An arginine on a strand of 5-hydroxyisourate hydrolase stood out in the site considered here, offering hydrogen bonds to a nanobody beside a surface of leucines, histidines and a tyrosine. All structures were modelled, and the effects of mutations on binding were computed rather than measured.

Target sequence: MSKLSTHILNTSNGLPAAGVKVTYRANGVIVASALTNSDGRVENLLNGAALTTGKHTLTFEVSGYFAAQEQESFFSDINVDFLVNDLNRNYHVPLLLSPFSFTTYRGS

Starting nanobody: QLQLVESGGGLVQAGGSMRLSCAASGSIIDSFTGWHRQAPGKQRELVAAIFLDFIVYDDSVKGRFTISRDNTKNTVYLQMNSLKVEDTAVYYCARSSMSPTGGTYWGQGTQVTVSS

Folding the sequences together gives this model.
């Protein structure tokens, strides 16, 4: 059974970003929402659902996280669209997050 | 179990230079690896870190400190130049896995003392 995971690391302090709400949509339909754990992770956003082909979106609600850190931030929500064409693999979409920039990529 | 061992700390005069090393017992290629420091009475803070081509420095050390990595030795280095008394702290190596599994590991720390 395939997994879809994410990991958020705050690059301004070098620590995992816990308690960030992540919403997963497949072809525009909400599949799951979860908070990142103490290690900044959501280990599987599929939550028992089968992986489908097409357009997928992760929405990272980061404004509340930065507010709790007493940090000014440029971002409210960060949306990352990606394609899934291979249903026989896991997908990992990490977020390197700072108050005024981010980097994301397909992880191994 | 991943182990991180810091070395290279000690006493140095202001304006001097020092190089810290952090040797990991396993691969660091897929990890956000770097250095934090904790001065007396202060919270631990990020100094510098490296992951792939991504490098971060705290503003207070930019232009003075350089982080580098040798993936074949699983080692991260911090070259510290133009040291100031306020750089005095315990320096901790940390490694945060960027893979789907894993965690954050910390070394035991090495003391850096900058005298005036």
């Amino acid at each position: 059974m395939s997994k879809l995971s994410t990991h958020i690391l705050n690059t301004s302090n070098g620590l995992p970003a816990a308690g960030v709400k992540v919403t997963y949509r497949a072809n525009g339909v909400i599949v799951a929402s979860a908070l990142t754990n103490s290690d900044g992770r959501v280990e599987n956003l599929l939550n028992g659902a089968a992986l489908t082909t097409g357009k997928h979106t992760l929405t990272f609600e980061v404004s509340g996280y930065f507010a709790a850190q007493e940090q000014e931030s440029f971002f409210s929500d960060i949306n990352v669209d990606f394609l899934v064409n291979d249903l026989n693999r896991n997908y990992h979409v990490p977020l390197l997050l700072s108050p005024f920039s981010f980097t994301t990529y397909r992880g191994s | 179990q991943l182990q991180l061992v810091e070395s290279g700390g000690g006493l140095v005069q202001a304006g001097g230079s020092m190089r810290l090393s952090c040797a990991a017992s396993g691969s660091i290629i897929d990890s956000f690896t770097g250095w934090h420091r904790q001065a007396p009475g202060k919270q631990r803070e990020l100094v510098a870190a490296i992951f792939l081509d991504f490098i971060v420095y705290d503003d207070s050390v930019k232009g003075r400190f350089t982080i580098s990595r040798d993936n074949t030795k699983n080692t991260v280095y911090l070259q510290m130049n133009s040291l100031k008394v306020e750089d005095t702290a315990v320096y901790y190596c940390a490694r945060s896995s960027m893979s789907p599994t894993g965690g954050t590991y910390w070394g035991q720390g090495t003391q850096v003392t900058v005298s005036s």

Numbering is sequential along each chain. The arginine, target R41, was hydrogen-bonded to the binder's CDR3 backbone at S97, S99 and P100. Binder M98 lay against target H7, L9 and L96, binder F32 against target L9 and T11, and binder F51 against target L96 and Y105. Each variant was made from the working design, the best nanobody up to that point, and its mutations were discarded unless stated otherwise.

F32Q/F51W/S99H was predicted to weaken binding greatly. It replaced both of those phenylalanines, one with a polar amide and one with a larger ring, but no reliable pose emerged to show which mutation mattered.

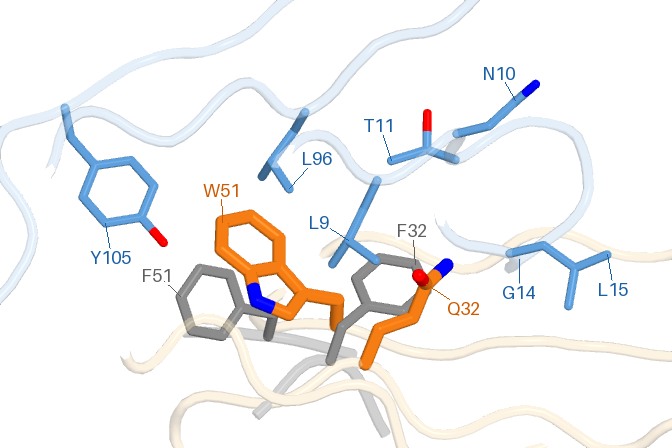
F32Q and F51W near target L9, T11, L96 and Y105, with old side chains in gray, new ones in orange and target residues in blue. The close-ups each come from a single predicted structure, whose polar contacts are dashed; a bond that most other predictions lack is treated as absent in the text.

With F51M/S99R, predicted affinity fell. Binder R99 preserved the backbone bond to target R41, whereas M51 in CDR2 lost target L96 and only grazed Y105. A flexible methionine may cover this patch less well than a ring, although the added charge could also have contributed.

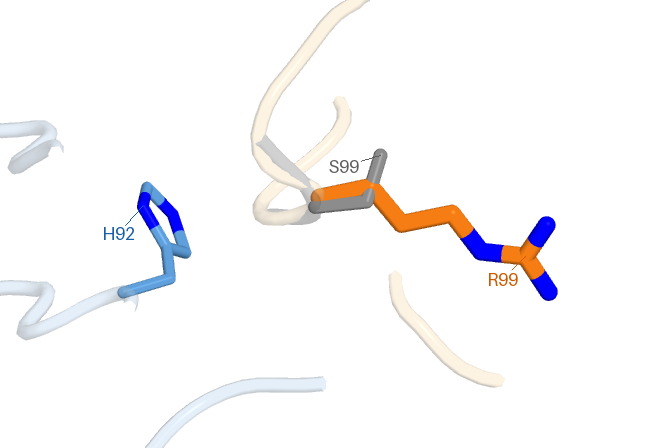
S99R beside target H92.

F54P, in CDR2, was predicted to be neutral. The ring's contact with target T11 disappeared, while binder F32 reached target G14 and binder T104 formed a hydrogen bond to target D39. The ring therefore appeared dispensable, or its loss was offset.

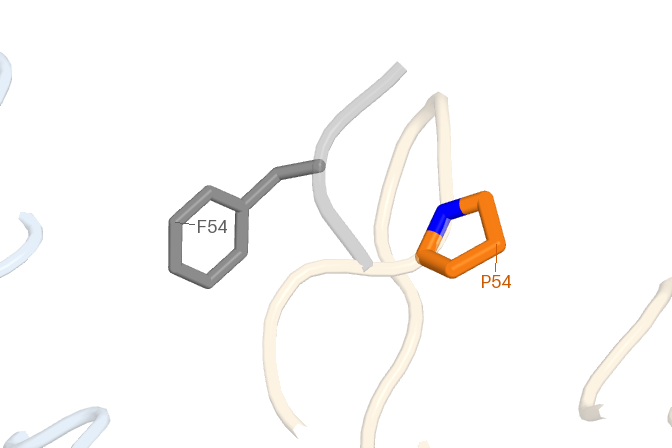
F54P, with the earlier binder superimposed on the new pose and no target residue near enough to draw.

F32M/G102R was expected to reduce affinity sharply. It removed the CDR1 ring from target L9 and T11 and put a positive charge where a CDR3 glycine had skirted target D39 and R41. Lost packing and repulsion were both plausible, but the complex could not be modelled with confidence.

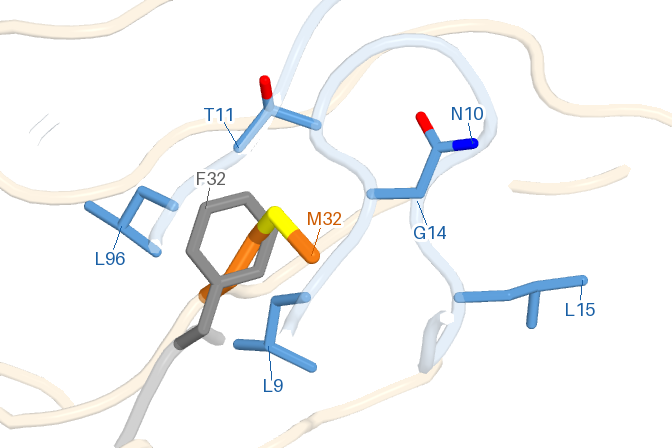
F32M among target L9, T11, G14 and L96.

For S96R/S99I/G102P, predicted affinity fell steeply. Binder S96 had lightly brushed target L9 and G14, so arginine may have crowded that surface, and proline may have distorted CDR3. Without a dependable pose, neither explanation could be checked.

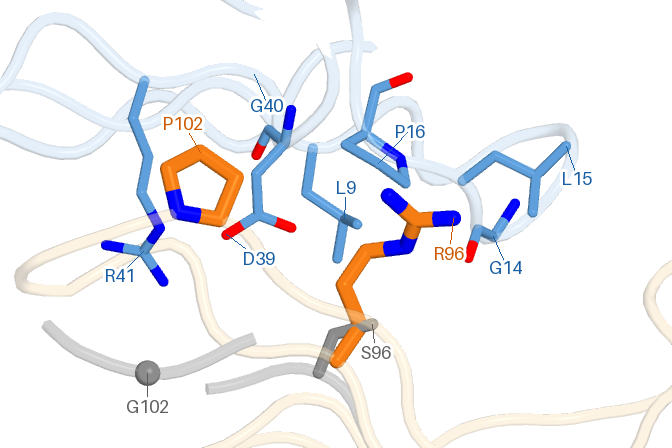
S96R and G102P superimposed on the earlier pose, near target L9, G14, D39 and R41.

I55L/M98F/T101D was predicted to be strongly deleterious. Of the residues replaced, only M98 had made substantial contact, as I55 had no consistent partner and T101 merely approached target R41. This cast suspicion on the rigid ring at position 98, though the variant's placement was too uncertain to confirm it.

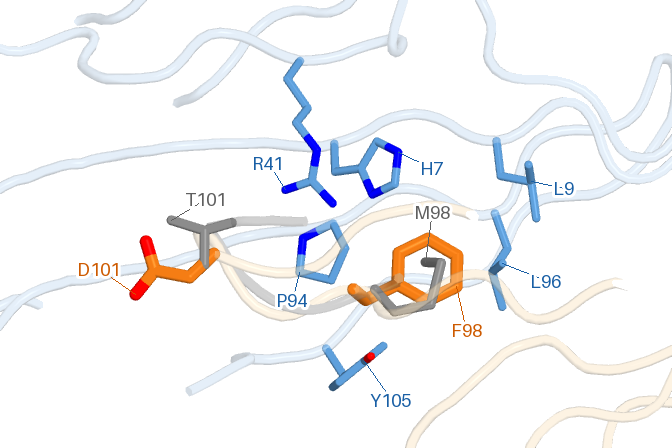
M98F and T101D with target H7, L9, R41 and L96.

P100A was predicted to strengthen binding and entered the working design. Alanine retained the backbone bond to target R41 and the contact with H92, and exchanged packing against target S108 for a hydrogen bond between the two backbones. Binder T104 also engaged target D39. Removing the proline ring frees an amide NH and relaxes the backbone, which probably let CDR3 fit more closely.

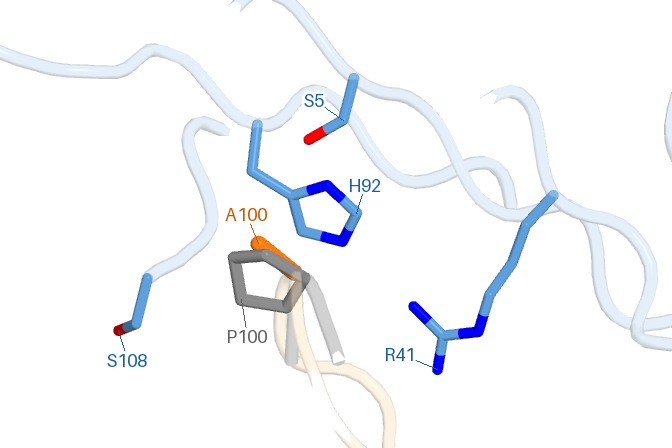
P100A among target S5, R41, H92 and S108.

Predicted affinity decreased with M98Y/S99Q. Binder Y98 lay against target L96 and Y105, giving up methionine's contacts with H7 and L9. Binder Q99 added hydrogen bonds to target Y105 and S108, but contacts shifted elsewhere, and binder F51, T104 and W106 each lost a partner. The new interactions apparently did not repay those lost.

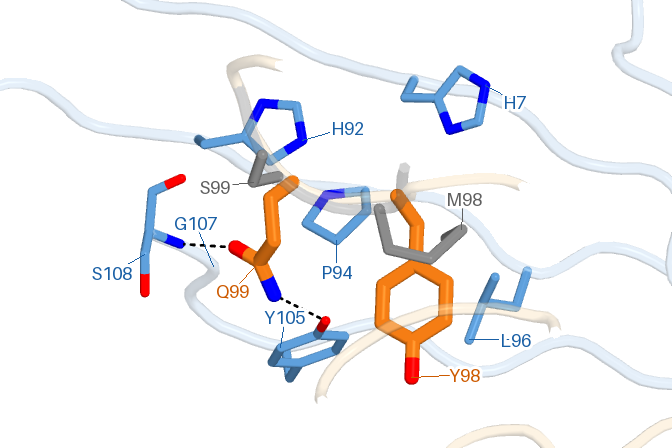
M98Y and S99Q near target H7, H92, L96, Y105 and S108.

T101S/G102L was expected to reduce affinity greatly. Binder S101 stayed peripheral, L102 gained a backbone bond to target R41 and binder S96 met target L9, while binder S99 lost a backbone bond to target H92. These modest changes did not explain so large an effect.

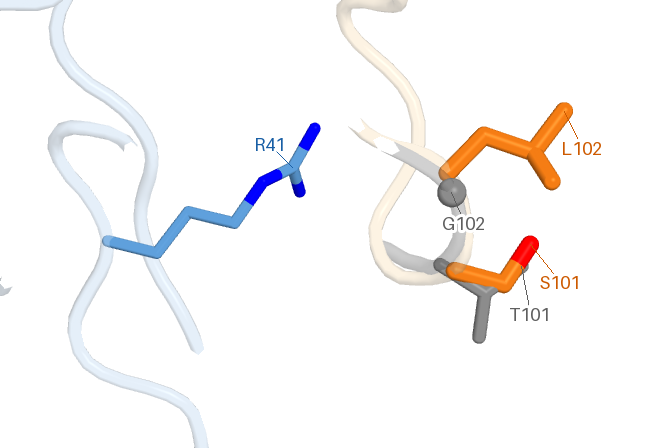
T101S and G102L beside target R41.

F54W/S99G/G103L was predicted to weaken binding severely. Binder W54 reached target T103 and binder G99 kept its backbone bonds, but binder L103 scarcely met target D39, and the hydrogen bond from neighbouring T104 vanished. Adding one glycine and removing another may have altered the loop's preferred shape.

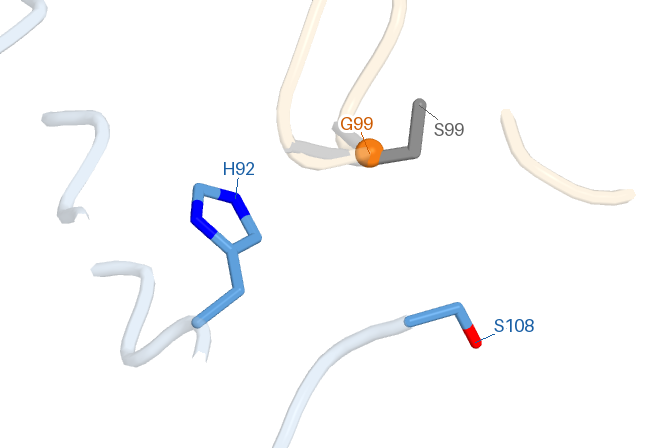
S99G near target H92 and S108.

With S96V/S97Y, predicted affinity rose, and both mutations were kept. Binder V96 rested against target L9, which serine had hardly reached, suggesting a better hydrophobic match. Binder Y97 held its backbone bond to target R41 but not to H7. Elsewhere, binder G102 bonded to target R41 and F32 met target G14, while S99 released target H92. Neither mutation was tested alone.

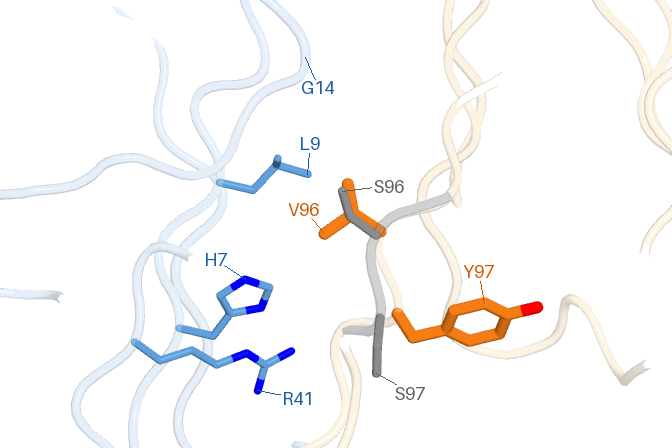
S96V and S97Y with target H7, L9, G14 and R41.

T33I/L52R/Y97D was predicted to be beneficial, and all three mutations joined the working design. Binder R52 lay against target Y105, giving CDR2 a contact that leucine had lacked, whereas I33 made no lasting contact. Binder D97 kept the backbone bond to target R41. Arginine pairs well with aromatic rings, and aspartate may have complemented the target's positive charge, although no salt bridge was seen.

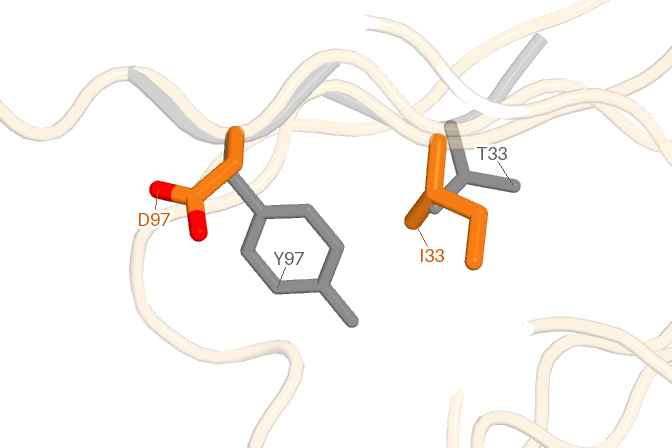
Y97D and T33I, with no target residue near enough to draw.

D30Q/F32W/S99T left predicted affinity essentially unchanged. Binder W32 covered target L9, T11 and G14 as phenylalanine had, and T99 maintained the backbone bond to target R41. Binder Q30 gained a hydrogen bond to target S108, while framework H36 lost target L15. A larger ring thus seemed acceptable at position 32.

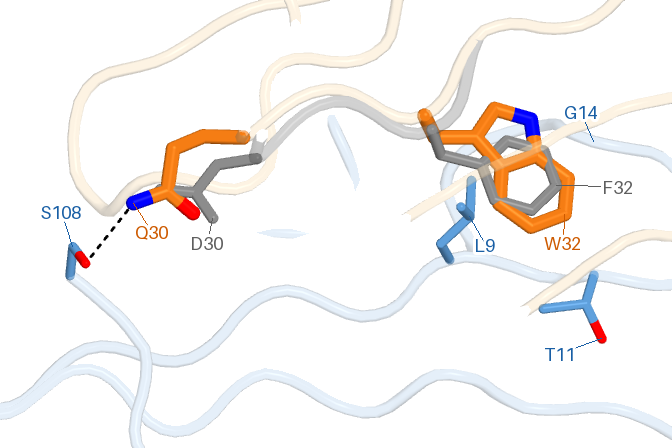
F32W and D30Q with target L9, T11, G14 and S108.

F32Q/T104K was predicted to be deleterious. Binder Q32 bonded to the backbone of target G14 but lost T11, and binder K104 no longer engaged target D39, despite their opposite charges. Binder F51 and V56 gained contacts as framework H36 and L46 shed others along target N13 to L15. Either mutation could have been responsible.

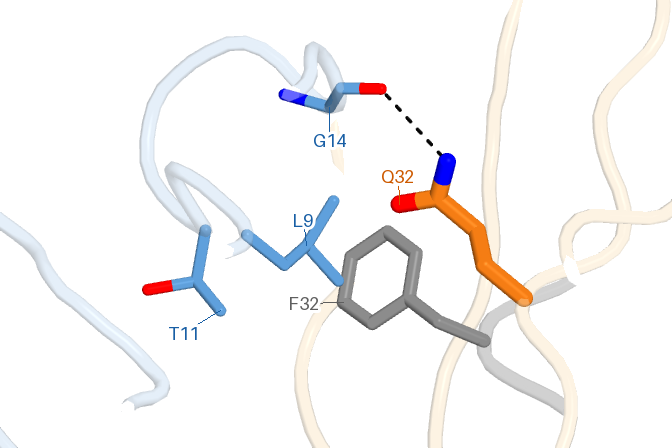
F32Q beside target L9, T11 and G14.

S99P was expected to have little effect on affinity. Proline retained the backbone bond to target R41 and touched target S108; binder V96 reached target P16, while binder G102 lost its bond to the arginine. Since proline has no amide NH, position 99 probably contributed through its carbonyl.

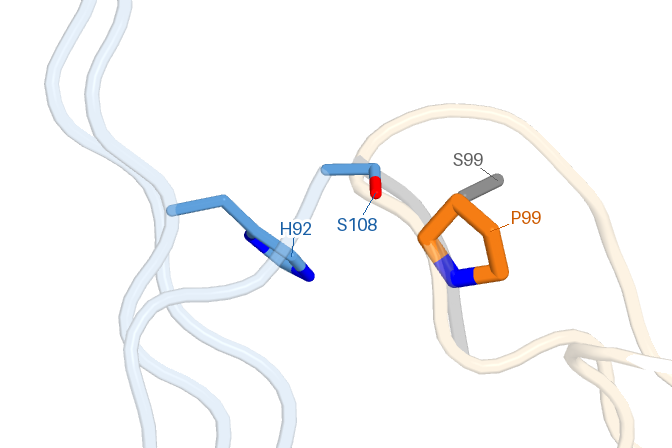
S99P near target H92 and S108.

With R52S/D97N, predicted affinity decreased sharply. Binder S52 lost the contact with target Y105, while N97 preserved the backbone bond to target R41 without the negative charge. New contacts from binder V96 and S99 evidently did not compensate. The result pointed to R52, D97 or both as important.

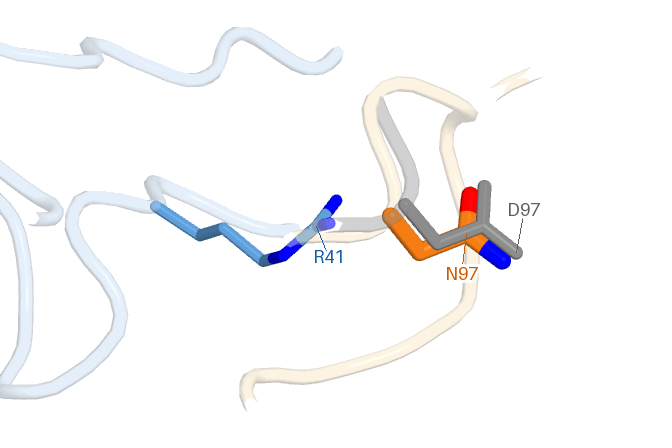
D97N beside target R41.

The best design overall carried T33I/L52R/S96V/S97D/P100A and was predicted to bind far more strongly than the starting nanobody, with a confidently modelled interface.

Final nanobody: QLQLVESGGGLVQAGGSMRLSCAASGSIIDSFIGWHRQAPGKQRELVAAIFRDFIVYDDSVKGRFTISRDNTKNTVYLQMNSLKVEDTAVYYCARVDMSATGGTYWGQGTQVTVSS

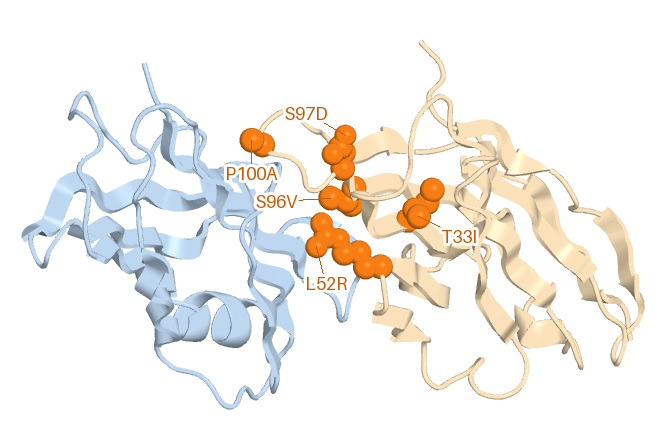
The final complex, with the target in pale blue, the binder in pale orange and side chains that differ from the start as orange spheres.

For this target, the predictions favored a CDR3 that presented its backbone to target R41 from positions 97, 99, 100 and 102. Alanine was preferred to proline at 100, where the backbone also bonded to target H92 and S108, whereas 99 tolerated serine, threonine or proline. Around target L9, the preferred binder residues were hydrophobic: valine at 96, methionine at 98 and an aromatic ring at 32. Binder F51 and R52 covered target Y105, binder T104 bonded to target D39, and framework H36, L46 and W106 lined target N13 to L15. Arginine at 52 and aspartate at 97 were favored together, their separate roles unresolved.

The predictions argued against rings at binder position 98, nonaromatic residues at 32 or 51, lysine at 104, and replacing the glycines at 102 and 103, although each of these cautions rested on variants with more than one mutation.